# A nanobody against a Nocardia inhibitor I9 domain

The surface covered by this nanobody ran along a helix, through a loop and onto a strand, mixing small nonpolar patches with charged side chains and exposed backbone. It belonged to an inhibitor I9 domain-containing protein from Nocardia, of which the sequence here may be a single domain.

Target sequence: MQNDSTVFRVRFIPLIDKPSGEDESEFTSRLKSVGAMVIYGEYPDAVTIGATTQAADHIAELPFVRTVDVVIED

Starting nanobody: DVQLVESGGGSVQAGGSLRLSCAASGKTSSIYTVGWFRQAPGKEREGVAAGNTFSGTFYYADSVKGRFTVSLDNAENTVYLQMNSLKPEDTALYYCAASHSLTRWVLDPDFMQYWGQGTQVTVSS

Modelled complex:
Amino acid sequence: MQNDSTVFRVRFIPLIDKPSGEDESEFTSRLKSVGAMVIYGEYPDAVTIGATTQAADHIAELPFVRTVDVVIED
Amino acid sequence: DVQLVESGGGSVQAGGSLRLSCAASGKTSSIYTVGWFRQAPGKEREGVAAGNTFSGTFYYADSVKGRFTVSLDNAENTVYLQMNSLKPEDTALYYCAASHSLTRWVLDPDFMQYWGQGTQVTVSS
């Protein structure tokens, strides 16, 4: 039901200035709290994660996250 | 590979109601964002009501709050827009839109990937 894990790509709002340490810490904490796993990438670049849809939705709620997209490999 | 087909548009008098339908086909199981947009002549396309298919939470433009309601029928892969207390300024071509993306900006058309052809709603005074 909610254990339908898949691969998502997280994209962040473009930076006006330097990467934010606070935003990076908040992102890392949210990943841990929702059980998402980083496959590759680092904030502020796009990050590819493994997550349930519910987890991905919670990540998309972060104010510095622009989109969370399902990765379709066709 | 998602197709969206709107129906239910027409002409009504101010104060009237209409119910729009949007039937989705194709790879609908990975659609996470869906909504209704409209475009009046000479204006930019604007978000009317949109939200997350997973949570069923929908957000509404201020101009339609309390008058319009979105509902989902997951068994029929159909999204509805119930429009009550219609005003002449609601006259527009109404589009169903959808996306594989999750975002906070569900009323921004730039985040939608699939669009229907539109159904005309005309509200006369």
């Amino acid at each position: 039901m909610q254990n339908d894990s898949t691969v998502f790509r997280v994209r962040f709002i473009p930076l006006i200035d330097k990467p934010s340490g606070e935003d990076e810490s908040e992102f890392t904490s949210r990943l841990k709290s929702v059980g998402a796993m980083v496959i590759y990438g680092e904030y502020p670049d796009a990050v590819t994660i493994g997550a349930t849809t519910q987890a991905a939705d919670h990540i998309a709620e972060l104010p510095f996250v622009r989109t969370v997209d399902v990765v379709i490999e066709d | 590979d998602v197709q969206l087909v709107e129906s239910g548009g027409g002409s009504v008098q101010a104060g009237g109601s209409l119910r729009l339908s949007c039937a989705a086909s194709g790879k609908t199981s990975s659609i996470y964002t869906v909504g209704w947009f409209r475009q009046a002549p000479g204006k930019e396309r604007e978000g009317v009501a949109a939200g997350n298919t997973f949570s069923g939470t929908f957000y509404y433009a201020d101009s339609v709050k309390g008058r319009f309601t979105v509902s989902l029928d997951n068994a029929e892969n159909t999204v509805y827009l119930q429009m009550n207390s219609l005003k002449p300024e609601d006259t527009a071509l109404y589009y169903c839109a959808a996306s594989h993306s999750l975002t906070r900006w569900v009323l921004d058309p730039d985040f939608m990937q699939y669009w229907g052809q539109g159904t005309q709603v005309t509200v006369s005074s």

Residues are numbered sequentially along each chain, without an antibody numbering scheme. The target's helix presented Thr53 to Glu61, the loop Leu62 to Val65, and the strand Arg66 to Asp69. The binder met them with its three variable loops, CDR1, CDR2 and CDR3.

Nothing was measured at the bench: every structure was modelled, and every effect was judged from the predicted interface. Each variant was made from the running best and compared with it.

## The target's strand and helix

The first variant combined T103E and W105M in CDR3. Binder Thr103 had hydrogen-bonded to the backbone of target Arg66, while Trp105 had rested against target Ile13 and Arg66. The result was a predicted loss, so the starting design remained the running best. The model could not place the variant reliably. Losing a short hydrogen-bonding side chain or a broad ring could each have been responsible.

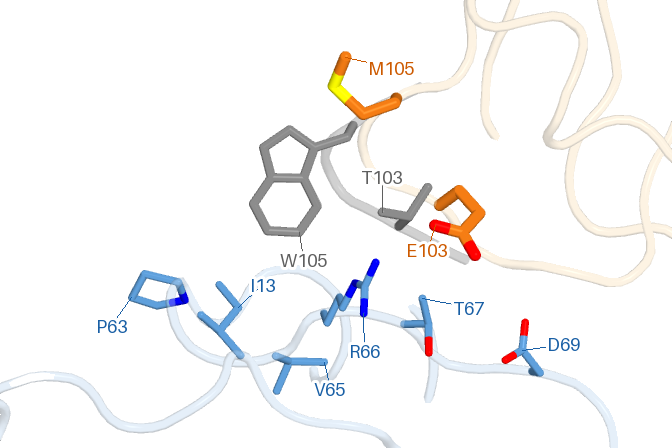
T103E and W105M near target Ile13, Arg66 and Thr67, with old side chains in gray, new ones in orange and target residues in blue. In every panel, a dashed line is a polar contact in that particular model; the description keeps to bonds found in a majority of the models.

Next came F54I in CDR2 with H100S in CDR3. Binder Phe54 had lain against Thr53 and Gln54 of the target helix, and His100 against target Val70 and Ile72. Predicted affinity was higher, and this became the running best. Ile54 kept the helix contacts and added Asp57, whereas Ser100 only grazed target Val68, Asp69 and Val70. A smaller residue at 100 may have let CDR3 settle more easily, though the pair could not separate the two effects.

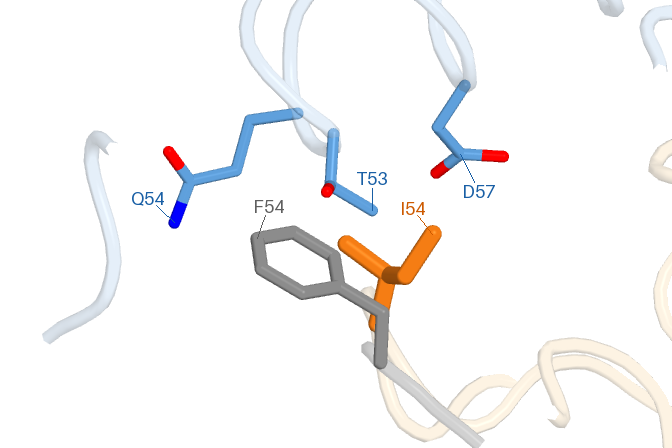
F54I beside target Thr53, Gln54 and Asp57.

Y32W and R104K were then tried together. In CDR1, Tyr32 had touched target Thr53. In CDR3, Arg104 had lain over target Glu61 and Pro63 and hydrogen-bonded to the backbone of Leu62 and Pro63. A large predicted loss followed, with no dependable binding arrangement. Tryptophan may have been too bulky, or lysine a poor substitute for arginine's forked hydrogen-bonding tip.

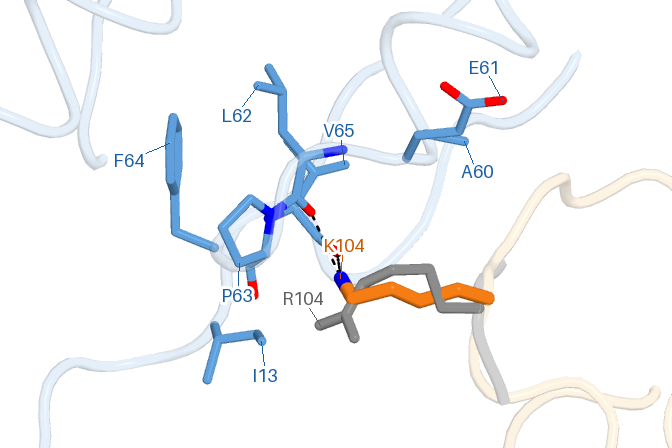
R104K near target Glu61, Leu62 and Pro63.

The single swap I54K put a charge where isoleucine had touched target Thr53, Gln54 and Asp57. Predicted affinity was much lower, and the model found no convincing complex. Although Asp57 offered an opposite charge, this patch apparently needed nonpolar cover more than a salt bridge.

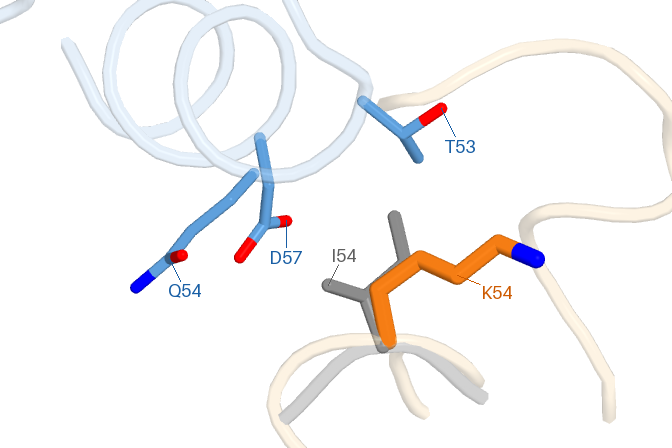
I54K next to target Thr53, Gln54 and Asp57.

## Target Arg66, Thr67 and the preceding loop

F111S removed a CDR3 ring that had leaned on target Arg66 and Thr67. It gave a predicted loss and left the binder's placement uncertain. Arginine's stem and threonine's methyl group both offer nonpolar surface, which a small polar serine was probably unable to cover.

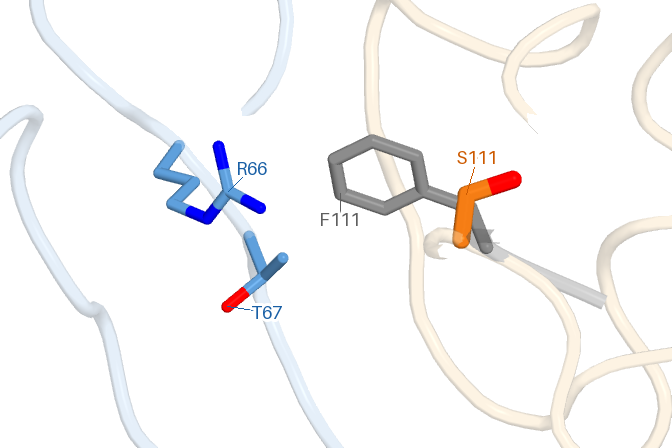
F111S opposite target Arg66 and Thr67.

Another variant paired I54V, at the helix contact with target Thr53, Gln54 and Asp57, with R104H, where arginine had gripped the Glu61 to Pro63 stretch. Predicted affinity fell. Val54 kept the same partners, while His104 touched target Pro63 and hydrogen-bonded to the backbone of Ala60. Binder Ser101 and Leu102 gained contacts, but Trp105 lost target Arg66. That rearrangement, or valine's smaller surface, may have accounted for the cost.

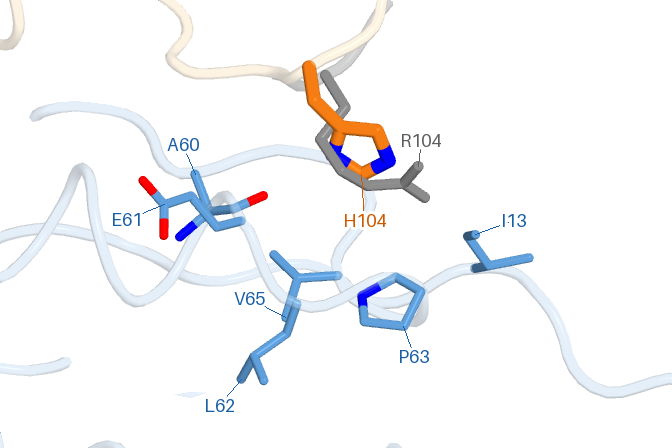
R104H among target Ala60, Glu61 and Pro63.

With F111Q, glutamine replaced the ring against target Arg66 and Thr67. The predicted loss was large, and no trustworthy structure of the complex emerged. Glutamine has more reach than serine, so the likelier shared problem was polarity.

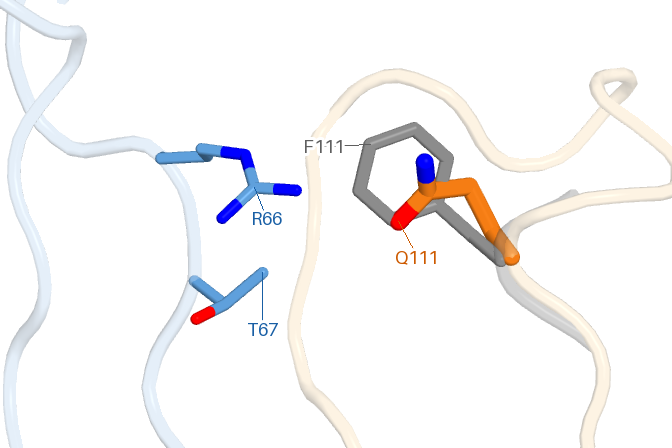
F111Q facing target Arg66 and Thr67.

R104W, made alone, exchanged the arginine lying across target Glu61 and Pro63 for the largest aromatic side chain. Predicted affinity dropped sharply, and the model could not settle on a docking. The rigid double ring probably fitted poorly against this turn of the target chain.

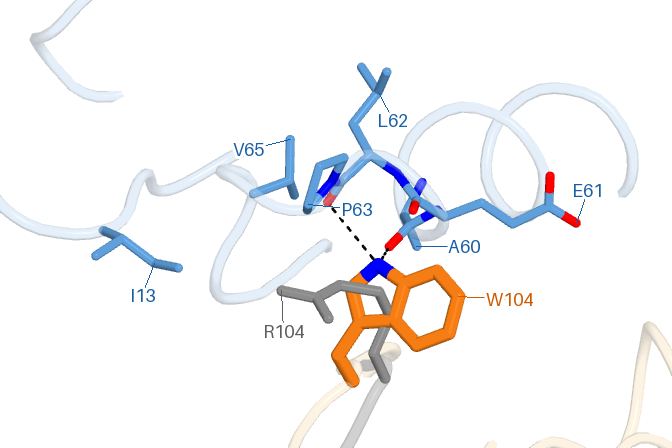
R104W by target Glu61, Leu62 and Pro63.

F111I placed a branched hydrocarbon where phenylalanine had met target Arg66 and Thr67. This brought a predicted gain and a new running best. Ile111 itself only brushed those residues, but binder Ser101 and Thr103 now touched target Thr67, and Leu102 touched Asp57. Arg104 gave up its hydrogen bond to target Pro63. A compact nonpolar residue seemed to let the rest of CDR3 sit closer.

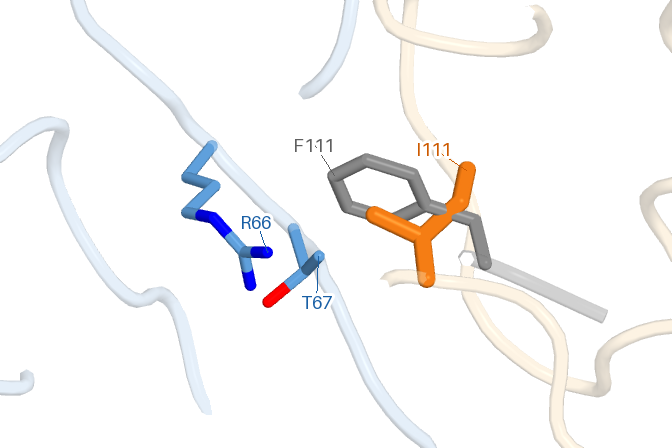
F111I alongside target Arg66 and Thr67.

## From target Asp69 back to the helix

S100F was combined with R104K. Binder Ser100 had been in faint contact with target Val68 and Asp69, while Arg104 by now touched Pro63 and hydrogen-bonded to the backbone of Glu61. Predicted affinity was lower. Phe100 reached target Val70 and Lys104 lay against Glu61, but binder Trp105 lost a hydrogen bond to the backbone of target Val65. The added nonpolar contact may not have made up for that disturbance.

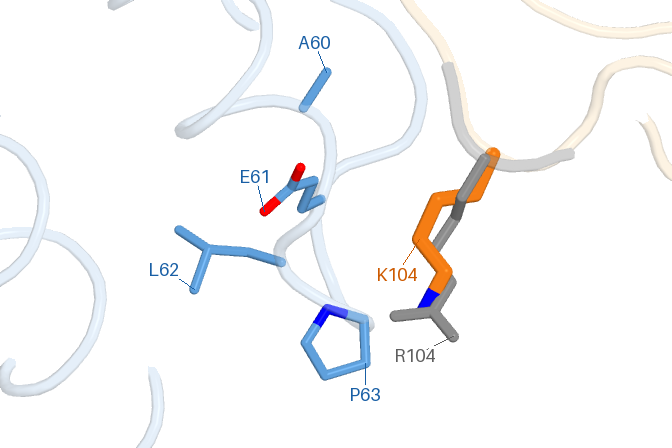
R104K close to target Glu61 and Pro63.

R104K, again replacing the arginine at target Glu61 and Pro63, was also tried with S101L. Binder Ser101 had touched target Thr67 and hydrogen-bonded to Asp69. The pair produced a predicted loss. Leu101 merely rested against Asp69, which hydrogen-bonded to binder Ser100 instead. Lys104 touched Glu61 and bonded to the backbone of Leu62 and Val65, while Trp105 again lost its Val65 bond. Lysine was a plausible common cause, but was never tested alone.

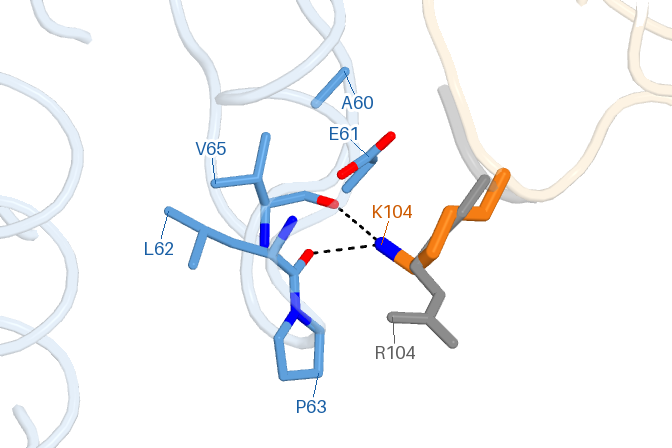
R104K near target Glu61, Leu62 and Val65.

I54F restored the original ring in CDR2, where isoleucine was now touching only target Thr53 and Asp57. Predicted affinity rose, and the swap joined the running best. Phe54 spanned Thr53, Gln54 and Asp57, and binder Ile111 came to rest against target Arg66. The broader side chain probably covered the helix better. This hinted that H100S had driven the earlier paired gain, although the surrounding sequence had since changed.

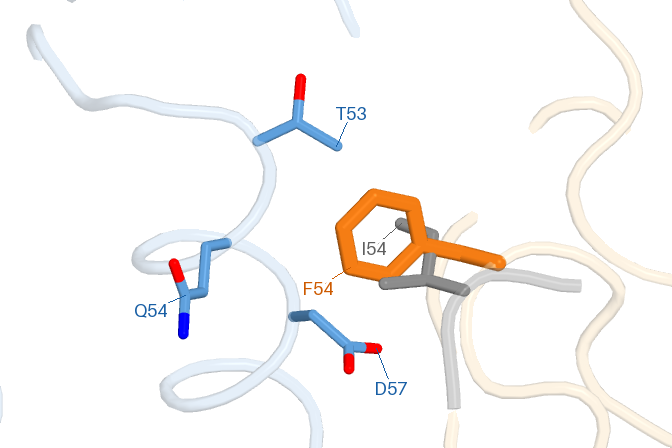
I54F over target Thr53, Gln54 and Asp57.

S101N enlarged the serine that touched target Thr67 and hydrogen-bonded to Asp69. It caused a large predicted loss. Asn101 still touched both residues but made no hydrogen bond. Binder Tyr32 gained target Val70, while Trp105 lost Pro63 and Ile111 lost Arg66. Even a polar replacement apparently displaced CDR3 when it needed more room than serine.

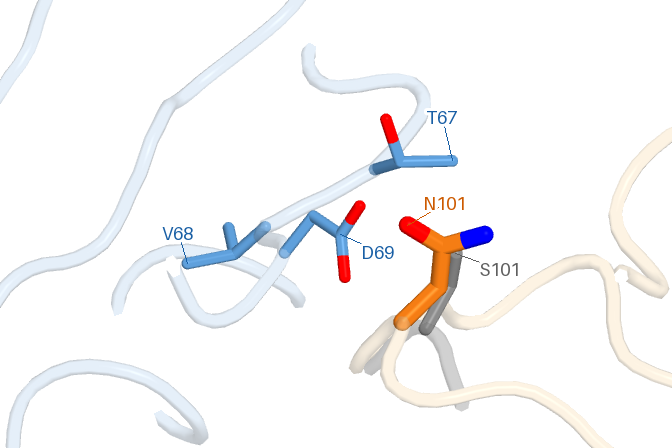
S101N against target Thr67, Val68 and Asp69.

## The target's loop and Arg66

Two CDR3 charges were removed by R104I and D108Y. Arg104 had touched target Pro63 and bonded to the backbone of Glu61, and Asp108 had only skimmed target Arg66. The outcome was a predicted gain, and both swaps entered the running best. Ile104 lay against Glu61, Tyr108 had no consistent target partner, and binder Asp110 formed a salt bridge with Arg66. Removing Asp108 may have freed Arg66 to pair with Asp110, or isoleucine may have suited the loop's shape. Neither swap was isolated.

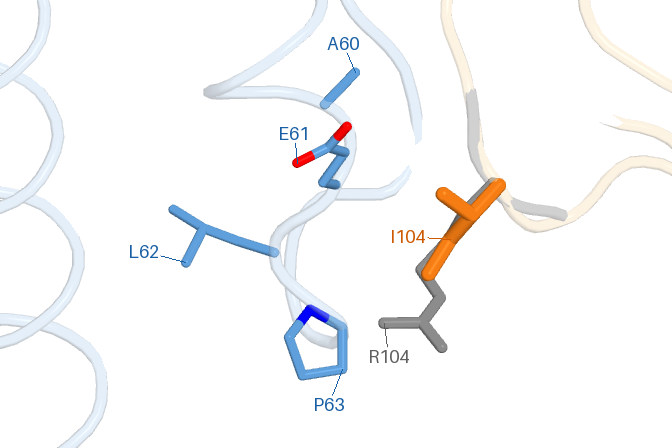
R104I beside target Glu61 and Pro63.

W105Q replaced a tryptophan that by then touched target Ile13, Pro63 and Arg66 and hydrogen-bonded to the backbone of Pro63 and Val65. Predicted affinity was far lower, with no reliable placement of the binder. Glutamine can donate hydrogen bonds, but presumably could not replace the ring's wide nonpolar face.

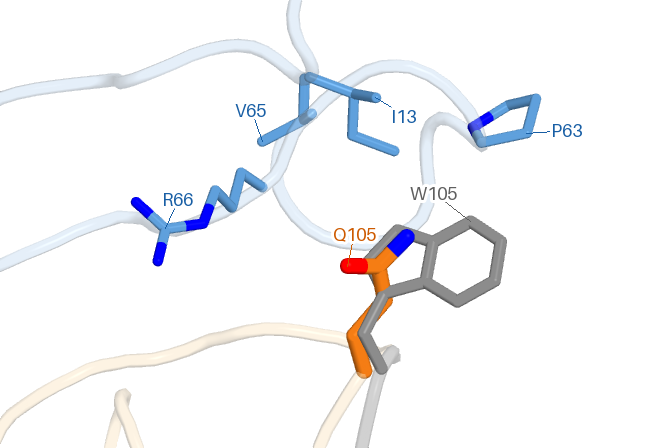
W105Q amid target Ile13, Pro63, Val65 and Arg66.

I111M put an unbranched side chain where isoleucine had leaned on target Arg66. A predicted loss resulted. Met111 still touched Arg66, but the salt bridge from binder Asp110 disappeared. Nonpolar character alone was evidently not enough, and isoleucine's stiffer shape may have helped to position the charged pair.

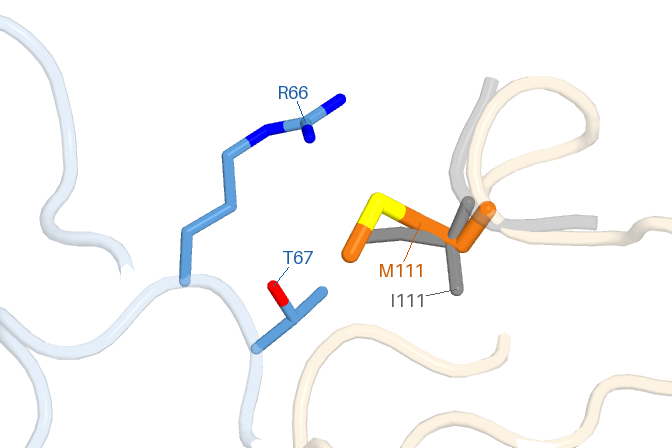
I111M next to target Arg66 and Thr67.

## The strand edge and target Asp57

S101T and L102T altered neighbouring CDR3 residues. Ser101 had contacted target Thr67 and bonded to Asp69. Leu102 had lain against target Ala56 and Asp57 while making a backbone-to-backbone hydrogen bond with Val68. This variant showed a large predicted loss, and its docking was unresolved. An extra methyl group at 101 may have crowded the strand, or the shorter, more polar residue at 102 may have left the helix uncovered.

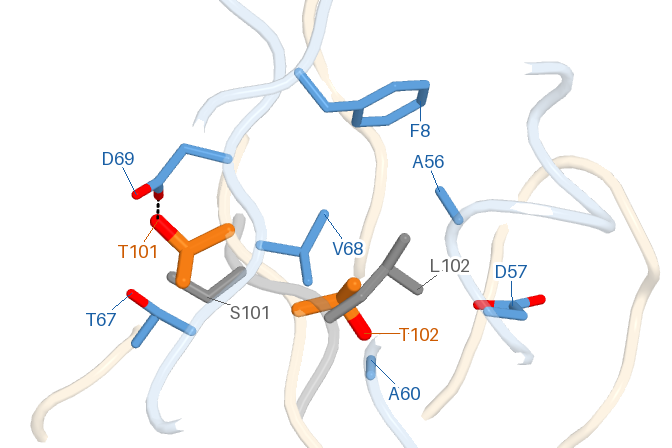
S101T and L102T near target Ala56, Asp57, Thr67, Val68 and Asp69.

S101G removed the side chain that touched target Thr67 and bonded to Asp69. Predicted affinity went down. Gly101 hydrogen-bonded to Asp69 through its backbone but no longer touched Thr67, and binder Asp110 added a backbone hydrogen bond to target Arg66. Small size alone seemed insufficient, perhaps because glycine lacked the hydroxyl and made the loop more flexible.

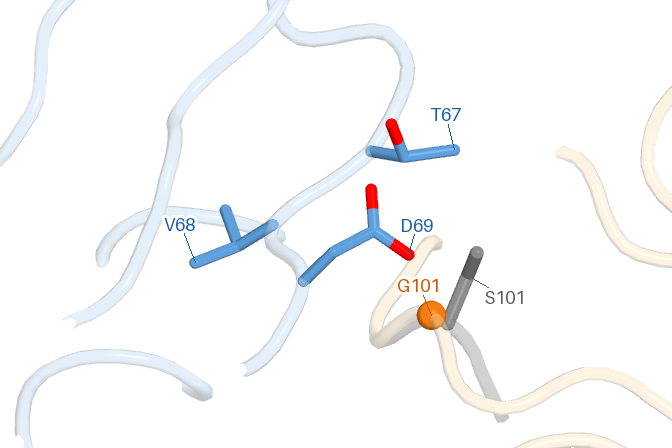
G101 from the swap S101G, beside target Thr67, Val68 and Asp69.

In CDR2, N52S was paired with S55E. Binder Asn52 had hydrogen-bonded to target Asp57, which Ser55 had only lightly contacted. The predicted loss was large. Ser52 scarcely reached Asp57, while Glu55 pressed against it, bringing a negative charge close to both Asp57 and Glu61. The missing hydrogen bond and the charge repulsion were both plausible causes.

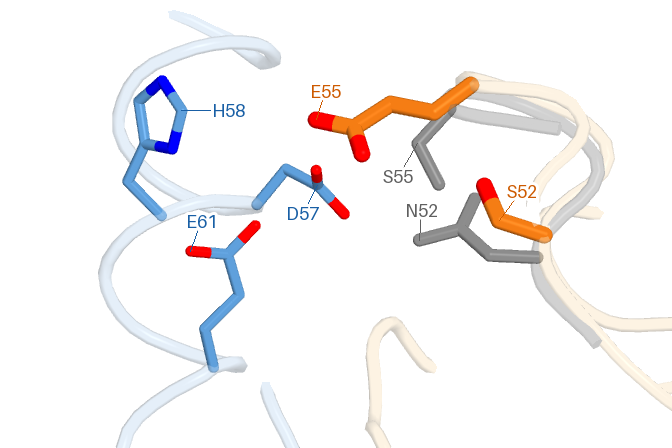
N52S and S55E facing target Asp57, His58 and Glu61.

## The overall best design

The best design carried H100S, R104I, D108Y and F111I, with position 54 back at phenylalanine. Its predicted affinity was much higher than that of the starting design, and its interface was modelled with confidence.

Final nanobody: DVQLVESGGGSVQAGGSLRLSCAASGKTSSIYTVGWFRQAPGKEREGVAAGNTFSGTFYYADSVKGRFTVSLDNAENTVYLQMNSLKPEDTALYYCAASSSLTIWVLYPDIMQYWGQGTQVTVSS

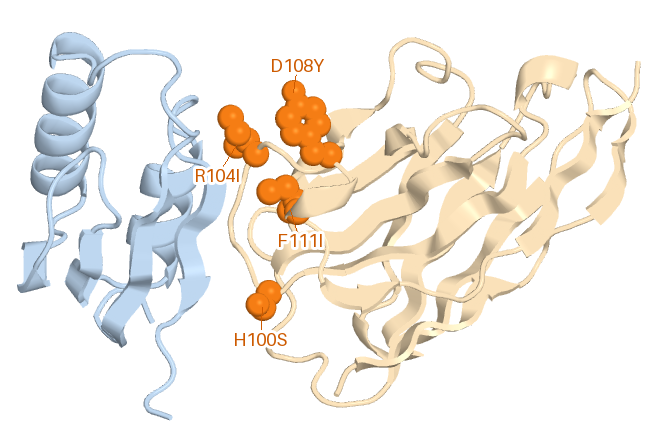
The whole final complex, with the target in pale blue, the binder in pale orange and the side chains that differ from the start as orange spheres.

## What this target wants from a binder

On the target's helix, the predictions favored broad nonpolar cover from binder Phe54 over Thr53, Gln54 and Asp57. The best design also kept Tyr32 against Thr53 and Asn52 bonded to Asp57, though these were changed only in pairs. Lysine at 54 was disfavored, and an acidic residue near target Asp57 and Glu61 looked risky.

Along the strand, they favored serine at binder position 101, small enough to fit beside target Thr67 and able to hydrogen-bond to Asp69. Leu102 and Thr103 supplied hydrogen bonds to the strand's backbone, and paired swaps supported a small residue at 100.

Around the target's loop and Arg66, they favored tryptophan at 105, which combined nonpolar contact with hydrogen bonds to the backbone, and compact, branched isoleucine at 111, with Asp110 forming a salt bridge to Arg66. Position 104 did not require a positive charge, since isoleucine served there when accompanied by Tyr108. The predictions argued against tryptophan at 104, polar or flexible residues at 111, and giving up the ring at 105.